# Antibody Fv design against an ArnR1-like winged helix-turn-helix protein

The target was an ArnR1-like winged helix-turn-helix domain-containing protein from Thermoprotei, possibly represented here by a single domain.

Target sequence: MNPREKLLAMLKAMVDRLVSPSDVIASTGLPRYEVLAAFHVFEALGIVKRVYSRGNYRLYQLTEEGVKLLKALEKKGDIKIDVEEVSIEAQEGEATISVEA

The site spanned a loop at target V15–L18 and the helix just before it, strands carrying Y52 and Q61, and a second helix running through E64, V67 and K71. The binder was an antibody Fv, with its heavy chain (HC) and light chain (LC) each numbered sequentially. Residues without a chain label belong to the target.

Starting binder: VH: QVQLQESGPGLVKPSETLSLTCTVSGYSSISFYSWGWIRQPPGKGLEWIGSILRDGKTYYNPSLKTRVTISVDTSKNQFSLKLSSVTAADTAVYYCARLLRHYKPSAGITTFILQIWGQGTMVTVSS VL: QSALTQPPSASGSPGQSVTISCTGTSSDIGKFDSVSWYQQHPGKAPKLMIYEVSIRNSGVPDRFSGSKSGNTASLTVSGLQAEDEADYYCSSTDSSRNIVFGGGTKLTVL

Backbone model:
Amino acid sequence: MNPREKLLAMLKAMVDRLVSPSDVIASTGLPRYEVLAAFHVFEALGIVKRVYSRGNYRLYQLTEEGVKLLKALEKKGDIKIDVEEVSIEAQEGEATISVEA
Amino acid sequence: QVQLQESGPGLVKPSETLSLTCTVSGYSSISFYSWGWIRQPPGKGLEWIGSILRDGKTYYNPSLKTRVTISVDTSKNQFSLKLSSVTAADTAVYYCARLLRHYKPSAGITTFILQIWGQGTMVTVSS
Amino acid sequence: QSALTQPPSASGSPGQSVTISCTGTSSDIGKFDSVSWYQQHPGKAPKLMIYEVSIRNSGVPDRFSGSKSGNTASLTVSGLQAEDEADYYCSSTDSSRNIVFGGGTKLTVL
Repeated sequence: MNPREKLLAMLKAMVDRLVSPSDVIASTGLPRYEVLAAFHVFEALGIVKRVYSRGNYRLYQLTEEGVKLLKALEKKGDIKIDVEEVSIEAQEGEATISVEA
Repeated sequence: QVQLQESGPGLVKPSETLSLTCTVSGYSSISFYSWGWIRQPPGKGLEWIGSILRDGKTYYNPSLKTRVTISVDTSKNQFSLKLSSVTAADTAVYYCARLLRHYKPSAGITTFILQIWGQGTMVTVSS
Repeated sequence: QSALTQPPSASGSPGQSVTISCTGTSSDIGKFDSVSWYQQHPGKAPKLMIYEVSIRNSGVPDRFSGSKSGNTASLTVSGLQAEDEADYYCSSTDSSRNIVFGGGTKLTVL
């Protein structure tokens, strides 16, 4: 499975579900370390939202941005990611990610 | 921000079919999600009517099963409820909702959570 | 009739704690370990407060908490405030994927 196929499989496993990383490992058959690392990236980019955490047990939901990424990955061709900063006067800037296919 | 809005006739005659539509905004496509209908007779509690999952599979309240159809129109970002052969007992506020699924491997079952609700629409069944 | 039993009413004074029970059978609450709680103000739609027994939904104050023991789930509202006056419904999923609600509890803030 190439990197794009792995990413697609993980996102599909989370659609419409409340999931742990262990649920995604079981659904995809992907190596544990790859799935755990991917969840760090997903959370940092707002692809998933953590809704529960106790010790090592964590539950997540796929965000609408995650659904947009899934839709883009299902299309053939390259994905273009645009990063936009939202600046608010006298406050730190915010960044948003737009996904186009 | 995701919003659900019920629409349809507020008055339906006995023996006719109640038909409601839920319009969903804030998602790029509703085909990625599961949906449900719930009703509440005036002054009474909540009653689940049925659900439609993202794969198209439907589940209906056994007490209503022979009279209920739920469907999705992804091109309009809408899903609908049809309840046939209505009586005064079907007078209620009708809510649409988005379902969230959680598979519990220890019990071998999927559970459902009604995470986002519409505002509700009153339907009266009267001559 | 609901398959989940709730008391029809509960009450408390501001700042106190109130617990609302939801009792089912081993085939719903006890077996599935999946209970949700919904708050409904008069004339408004229900709002998800707690799911999966004890997980607070986004934006829900931490004075709302959930627990389960055997076939009984509990919603506890601590530090009771006037806006907590509402109807509260518990819900679970049975083995046939039916969503089941309790009869509702009217919480009054005295």

No measurements lie behind this account, as every structure and outcome was computed. Each candidate was made from the baseline, the best design up to that point, and compared with it.

## CDR-H3 and CDR-H1 at the loop and helix

Computationally, the binder carrying HC F112→L bound less favorably than the baseline. This CDR-H3 phenylalanine had no lasting contact with the target, and the leucine candidate could not be placed reliably. The contacts did not explain the decline, and the replacement was dropped.

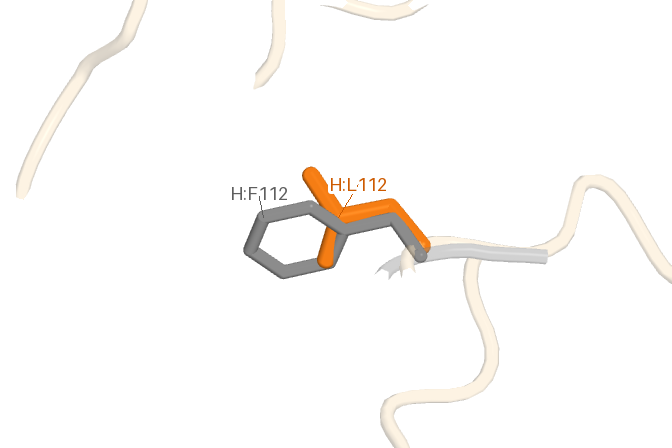
HC F112→L, with no target residue near enough to draw; close-ups show the old side chain in gray, the new one in orange and target residues in blue. These views use one predicted model apiece and draw its polar contacts as dashes; the text counts only contacts that most of the models share.

With HC F32→P installed, the Fv was predicted to be a far inferior binder. The CDR-H1 phenylalanine had rested against V15, V67, L70 and the side chain of K71, a largely nonpolar patch well suited to an aromatic ring. No dependable pose emerged with proline, which probably covered too little of the patch and may also have distorted the CDR backbone.

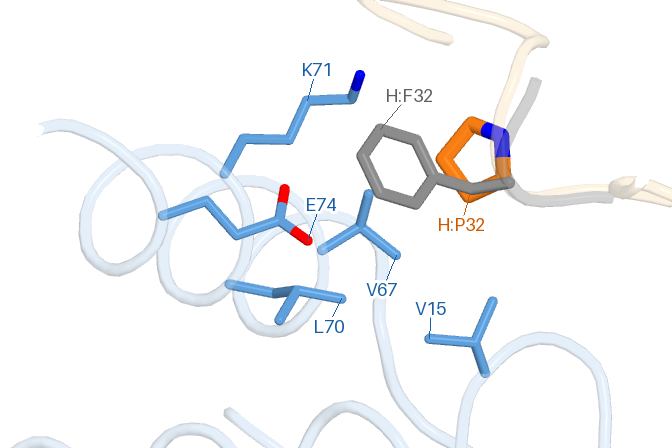
HC F32→P beside target V15, V67, L70, K71 and E74.

For HC Q115→R, predicted affinity went sharply down. The glutamine in CDR-H3 had formed a hydrogen bond with Q61, a natural pairing of neutral amides. Arginine is longer, charged and unable to accept a hydrogen bond through its side chain, any of which might have spoiled the fit. Its own contacts were unknown because the candidate's placement was uncertain.

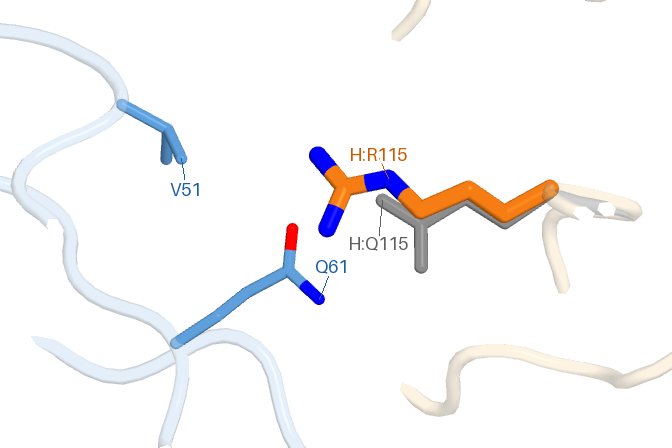
HC Q115→R near target V51 and Q61, with the variant laid onto the earlier design's pose.

The calculation for HC L100→W gave much weaker binding to the target. This CDR-H3 leucine had nestled among R17, L18 and Q61, where the target's loop met a strand. The tryptophan candidate had no trustworthy pose, and its large, rigid ring was plausibly too bulky for that space.

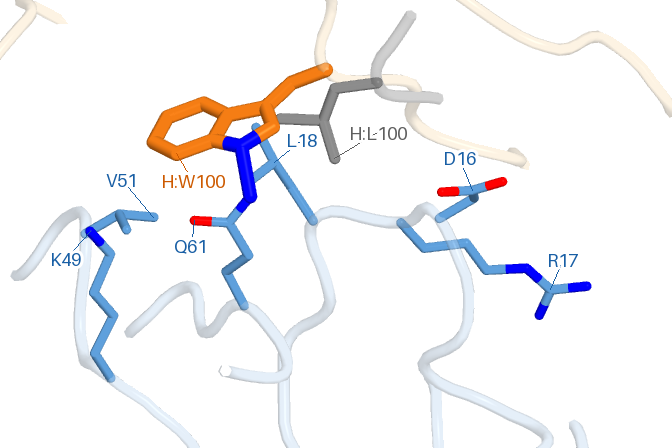
HC L100→W among target D16, R17, L18, K49, V51 and Q61.

Introducing HC Y27→R, HC Y33→F, HC R98→A and LC S58→Y together brought a decline in predicted binding. HC Y27 had leaned on E64, while HC Y33 had hydrogen-bonded to E64 and touched V67. HC R98 and LC S58 had only grazed Q61 and K49, respectively. Phenylalanine lacks the hydroxyl that lets tyrosine form side-chain hydrogen bonds, but with several changes and no reliable pose, the loss could not be assigned to any one.

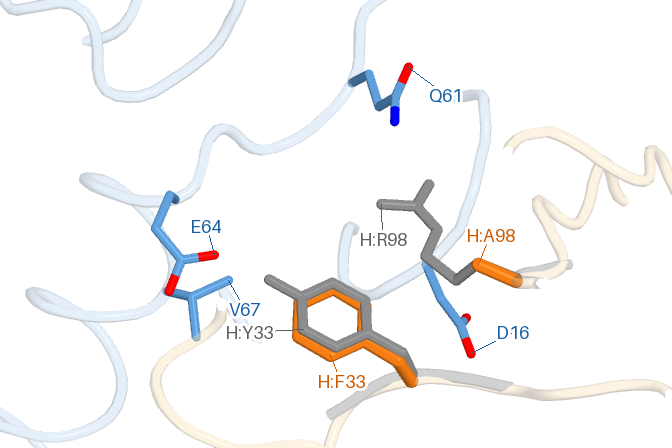
HC Y33→F and HC R98→A with target D16, Q61, E64 and V67.

In the model, the candidate carrying HC Y33→F, HC S34→E, HC R101→H and HC Y103→F bound far less favorably than the baseline. HC S34 had hydrogen-bonded to D16. HC R101 had formed a salt bridge with D16, lain along R17 despite their like charges, and made main-chain hydrogen bonds with D16 and L18. HC Y103 had merely brushed R17.

The candidate could not be positioned with confidence. Putting a glutamate beside the acidic D16 while removing its arginine partner was a likely source of trouble, although neither replacement was tested alone.

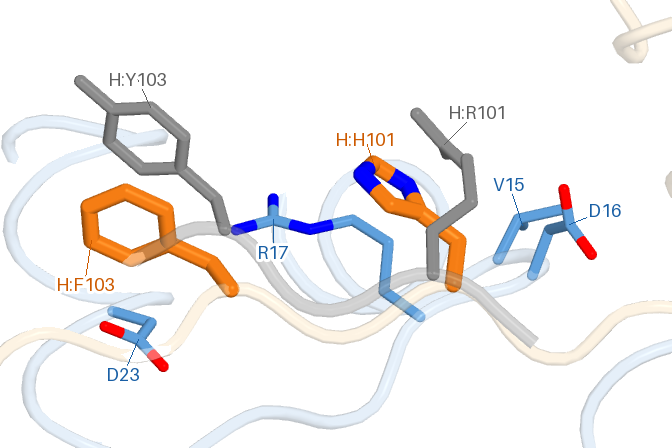
HC R101→H and HC Y103→F near target V15, D16, R17 and D23, with the variant laid onto the earlier design's pose.

## CDR-L2 and HC L100 by the strands

With LC S58→A installed, the Fv was expected to be an equivalent binder. Serine and alanine at this CDR-L2 position both made only glancing contact with K49, so the hydroxyl appeared to contribute little. The baseline kept its serine.

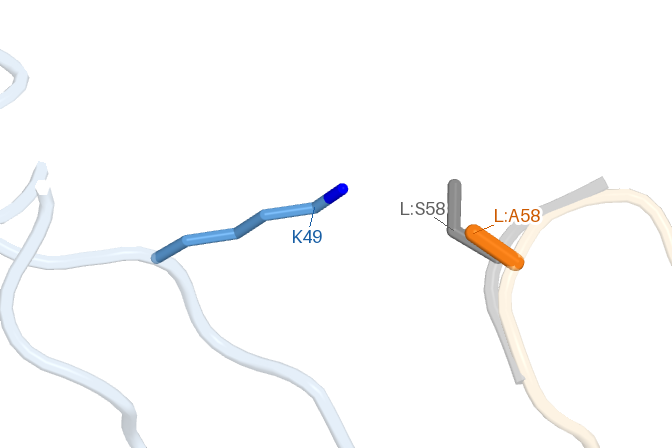
LC S58→A next to target K49.

For LC I55→V, predicted affinity went down. The CDR-L2 isoleucine had sat against Y52 on a target strand, and the valine candidate yielded no convincing pose. Valine keeps the branched, nonpolar character but is one carbon shorter, which suggested that reach mattered here.

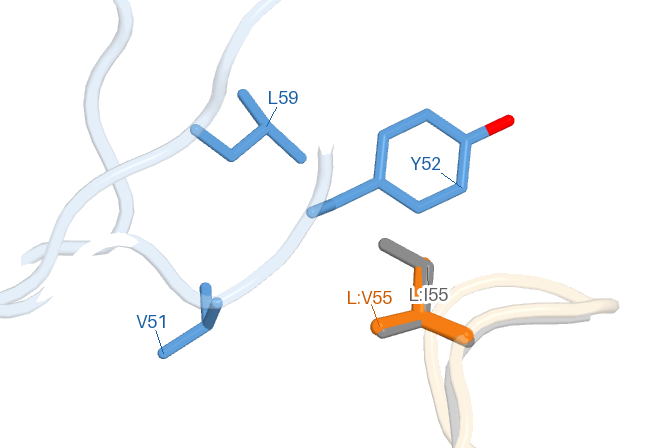
LC I55→V facing target V51, Y52 and L59.

Modelling HC L100→A gave much weaker binding. Alanine left only a methyl group where leucine had met R17, L18 and Q61, and the pose was again uncertain. Taken with the tryptophan result, this pointed to a space that needed filling but had limited room.

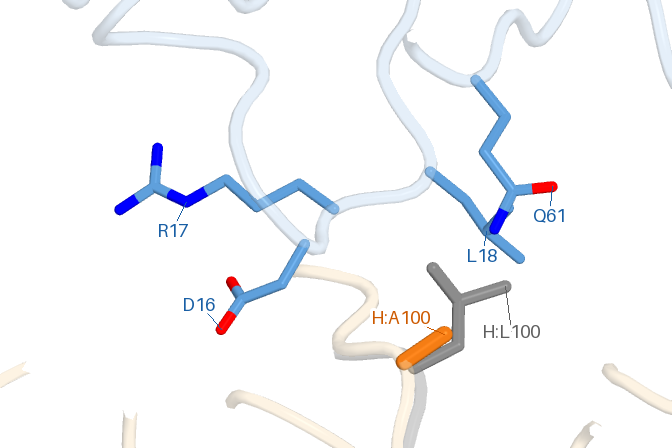
HC L100→A with target D16, R17, L18 and Q61.

## CDR-H1 along the helix

Introducing HC Y27→F brought an improvement in predicted binding. The tyrosine had lain against E64, whereas the phenylalanine residue formed a hydrogen bond to K71 through its backbone. HC S28 and HC Y33 lost their hydrogen bonds to E64. Meanwhile, HC F32 reached E74, HC Y33 met D16, and HC R54 in CDR-H2 bonded to the backbone of K12.

The gain therefore seemed to reflect a resettling of CDR-H1 along the helix more than any contact of the new ring. This candidate became the baseline.

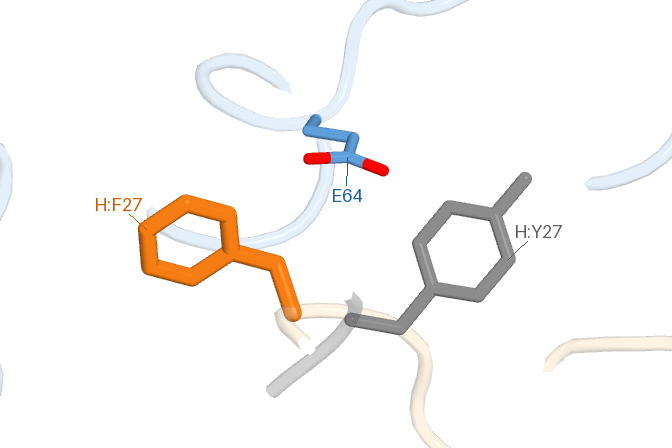
HC Y27→F beside target E64.

Computationally, the binder carrying HC F32→Y bound more favorably than that new baseline. Tyrosine kept the ring's contacts with V15, V67, L70, K71 and E74, and added a hydrogen bond to E74. A nonpolar patch with a carboxylate at its edge suits tyrosine, whose ring can cover the patch while its hydroxyl reaches the acid. That likely explained the gain, and the replacement was carried forward with HC F27.

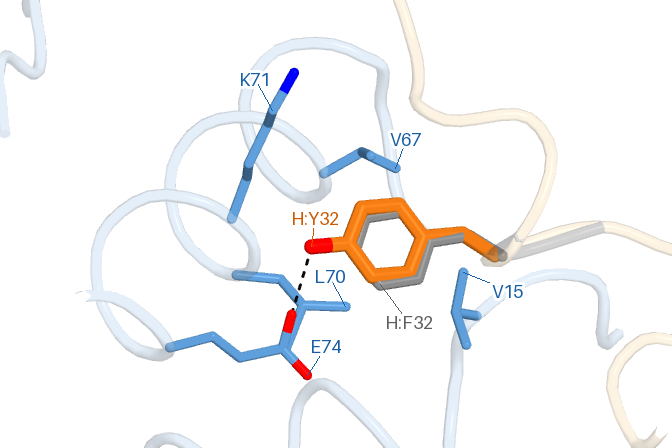
HC F32→Y against target V15, V67, L70, K71 and E74.

## Contacts around Y52 and D16

With LC I55→H installed, the Fv was predicted to be a far inferior binder. Isoleucine by then touched both V51 and Y52, but histidine retained only Y52. LC Y51, a framework residue, also lost a hydrogen bond that it made to Q61 in the baseline. New bonds from HC S28 to E64 and from HC R101 to the V15 backbone evidently did not compensate. The flat, polar ring probably matched this nonpolar surface poorly.

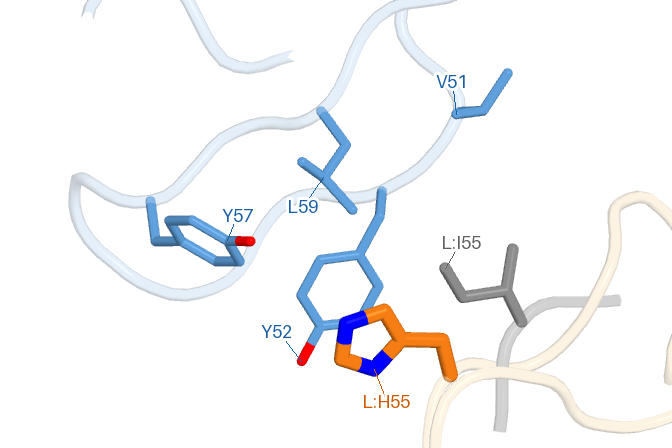
LC I55→H near target V51, Y52, Y57 and L59.

For the combination of HC S34→E, HC L100→S, HC R101→L and LC I55→M, predicted affinity fell steeply. The original residues had supplied a hydrogen bond and a salt bridge to D16, along with nonpolar contact at L18, V51 and Y52. No credible pose remained. Once more an acid was placed near D16 as the arginine was removed, and HC position 100 was also made smaller, but the individual effects could not be separated.

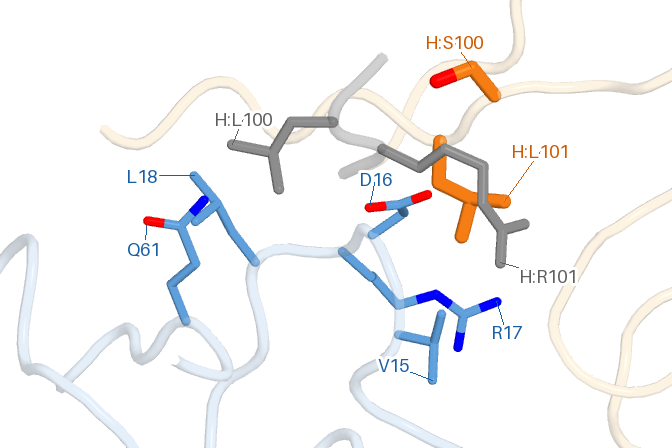
HC R101→L and HC L100→S with target V15, D16, R17, L18 and Q61.

The calculation for HC Y33→H gave much weaker binding. Tyrosine had rested on D16, while histidine hydrogen-bonded to E64 instead. HC S28 regained its bonds to E64 and touched K68, and LC Y51 lost its bond to Q61. As with LC I55→H, renewed bonding to E64 came with the loss of that Q61 bond, perhaps marking a less favorable seating of the whole Fv.

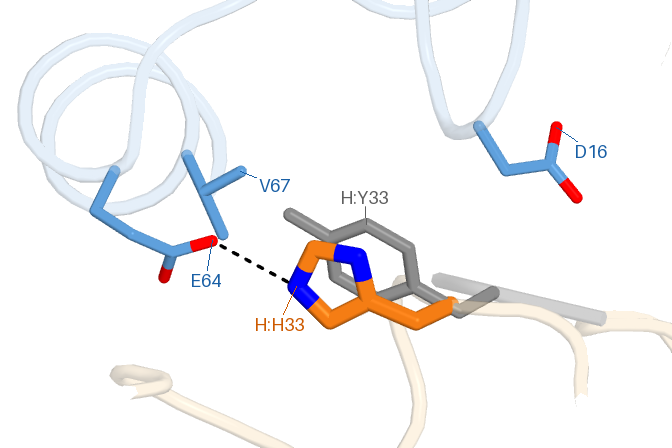
HC Y33→H among target D16, E64 and V67.

## The rim of the interface

Introducing HC F27→Y, HC K104→I, HC F112→L and LC S34→G together brought an improvement in predicted binding. HC F27 had by then been lying against V67 and K68, and the restored tyrosine touched only K68. The other positions, in CDR-H3 and CDR-L1, had no persistent target contact before or after.

The contacts did not account for the gain, though a change in loop shape was possible, and no single replacement could be credited. The set reversed an earlier favorable replacement and included HC F112→L, which had fared worse alone, so those effects may have depended on context. All four were kept in the new baseline.

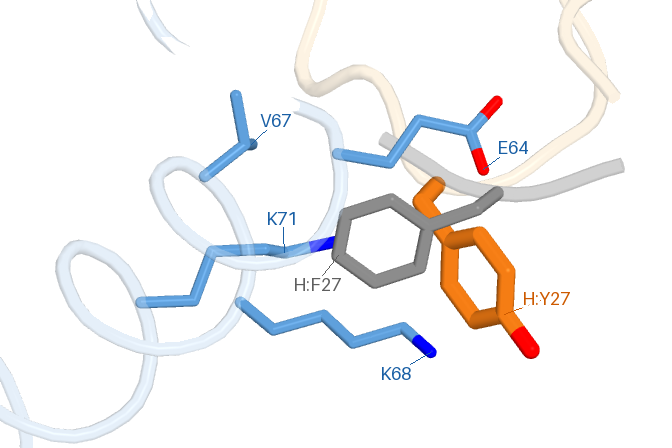
HC F27→Y near target E64, V67, K68 and K71.

In the model, the binder carrying HC Y103→A bound far less favorably than the baseline. The tyrosine had no stable target contact, and alanine only skimmed R17. Elsewhere, HC R54 lost a hydrogen bond to the V15 backbone and HC Y27 came against E64. The ring may have supported the shape of CDR-H3, since direct contacts offered little explanation for so large a drop.

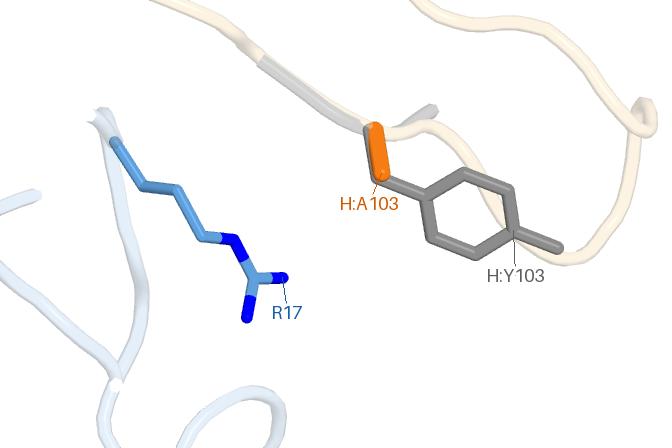
HC Y103→A beside target R17.

With HC G56→R installed, the Fv was expected to be an equivalent binder. Neither residue at this CDR-H2 position engaged the target consistently, so the long, charged side chain presumably had room in the solvent. The baseline kept its glycine.

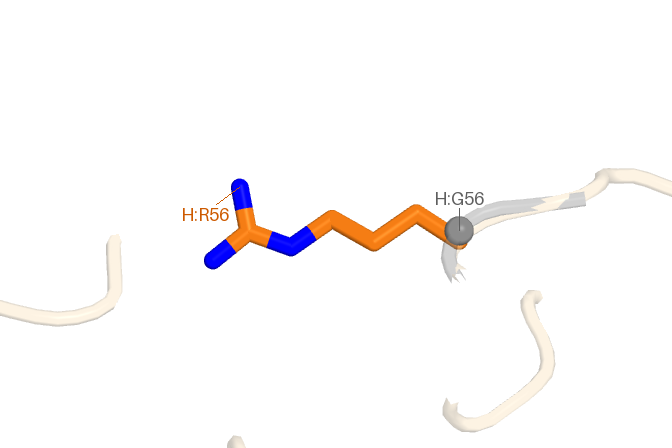
HC G56→R, with no target residue close enough to be drawn.

## The complete interface

The best design overall differed from the start by HC F32→Y, HC K104→I, HC F112→L and LC S34→G, with HC position 27 back at tyrosine. It was predicted to bind far better than the starting Fv, and its interface was modelled with confidence.

Final binder: VH: QVQLQESGPGLVKPSETLSLTCTVSGYSSISYYSWGWIRQPPGKGLEWIGSILRDGKTYYNPSLKTRVTISVDTSKNQFSLKLSSVTAADTAVYYCARLLRHYIPSAGITTLILQIWGQGTMVTVSS VL: QSALTQPPSASGSPGQSVTISCTGTSSDIGKFDGVSWYQQHPGKAPKLMIYEVSIRNSGVPDRFSGSKSGNTASLTVSGLQAEDEADYYCSSTDSSRNIVFGGGTKLTVL

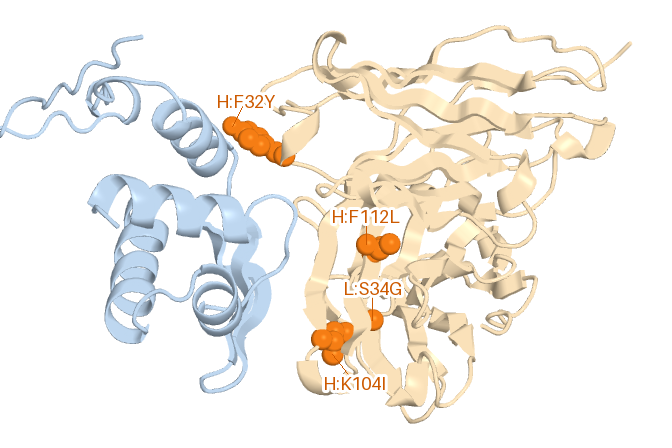
The whole final complex, with the target in pale blue, the binder in pale orange and the side chains that differ from the start as orange spheres.

## What the target wants from a binder

On the helix side, the predictions favored an aromatic ring at HC position 32 over V15, V67, L70 and K71, preferably tyrosine to bond with E74. Either tyrosine or phenylalanine served at HC position 27, depending on context.

At the loop, the favored design surrounded D16 with hydrogen-bond donors and positive charge: HC S34, HC R54 and HC R101. HC R54 also bonded to the backbone of K12 and V15, and HC R101 paired its main chain with the loop. HC Y33 lay against V15 and D16, and HC H102 against L18.

Toward the strands, the predictions favored medium-sized aliphatic side chains, with leucine at HC position 100 and isoleucine at LC position 55. Q61 took neutral hydrogen-bond partners in HC Q115 and LC Y51.

The predictions argued against proline at HC position 32, a much larger or smaller residue at HC position 100, arginine at HC position 115, histidine at HC position 33, and valine or histidine at LC position 55. Combinations that added an acid near D16 and removed HC R101 also fared badly, and extra hydrogen bonds to E64 did not signal better predicted binding. HC Y103 appeared worth keeping despite its lack of steady contact, whereas HC position 56 and LC position 58 tolerated arginine and alanine, respectively, with no predicted gain.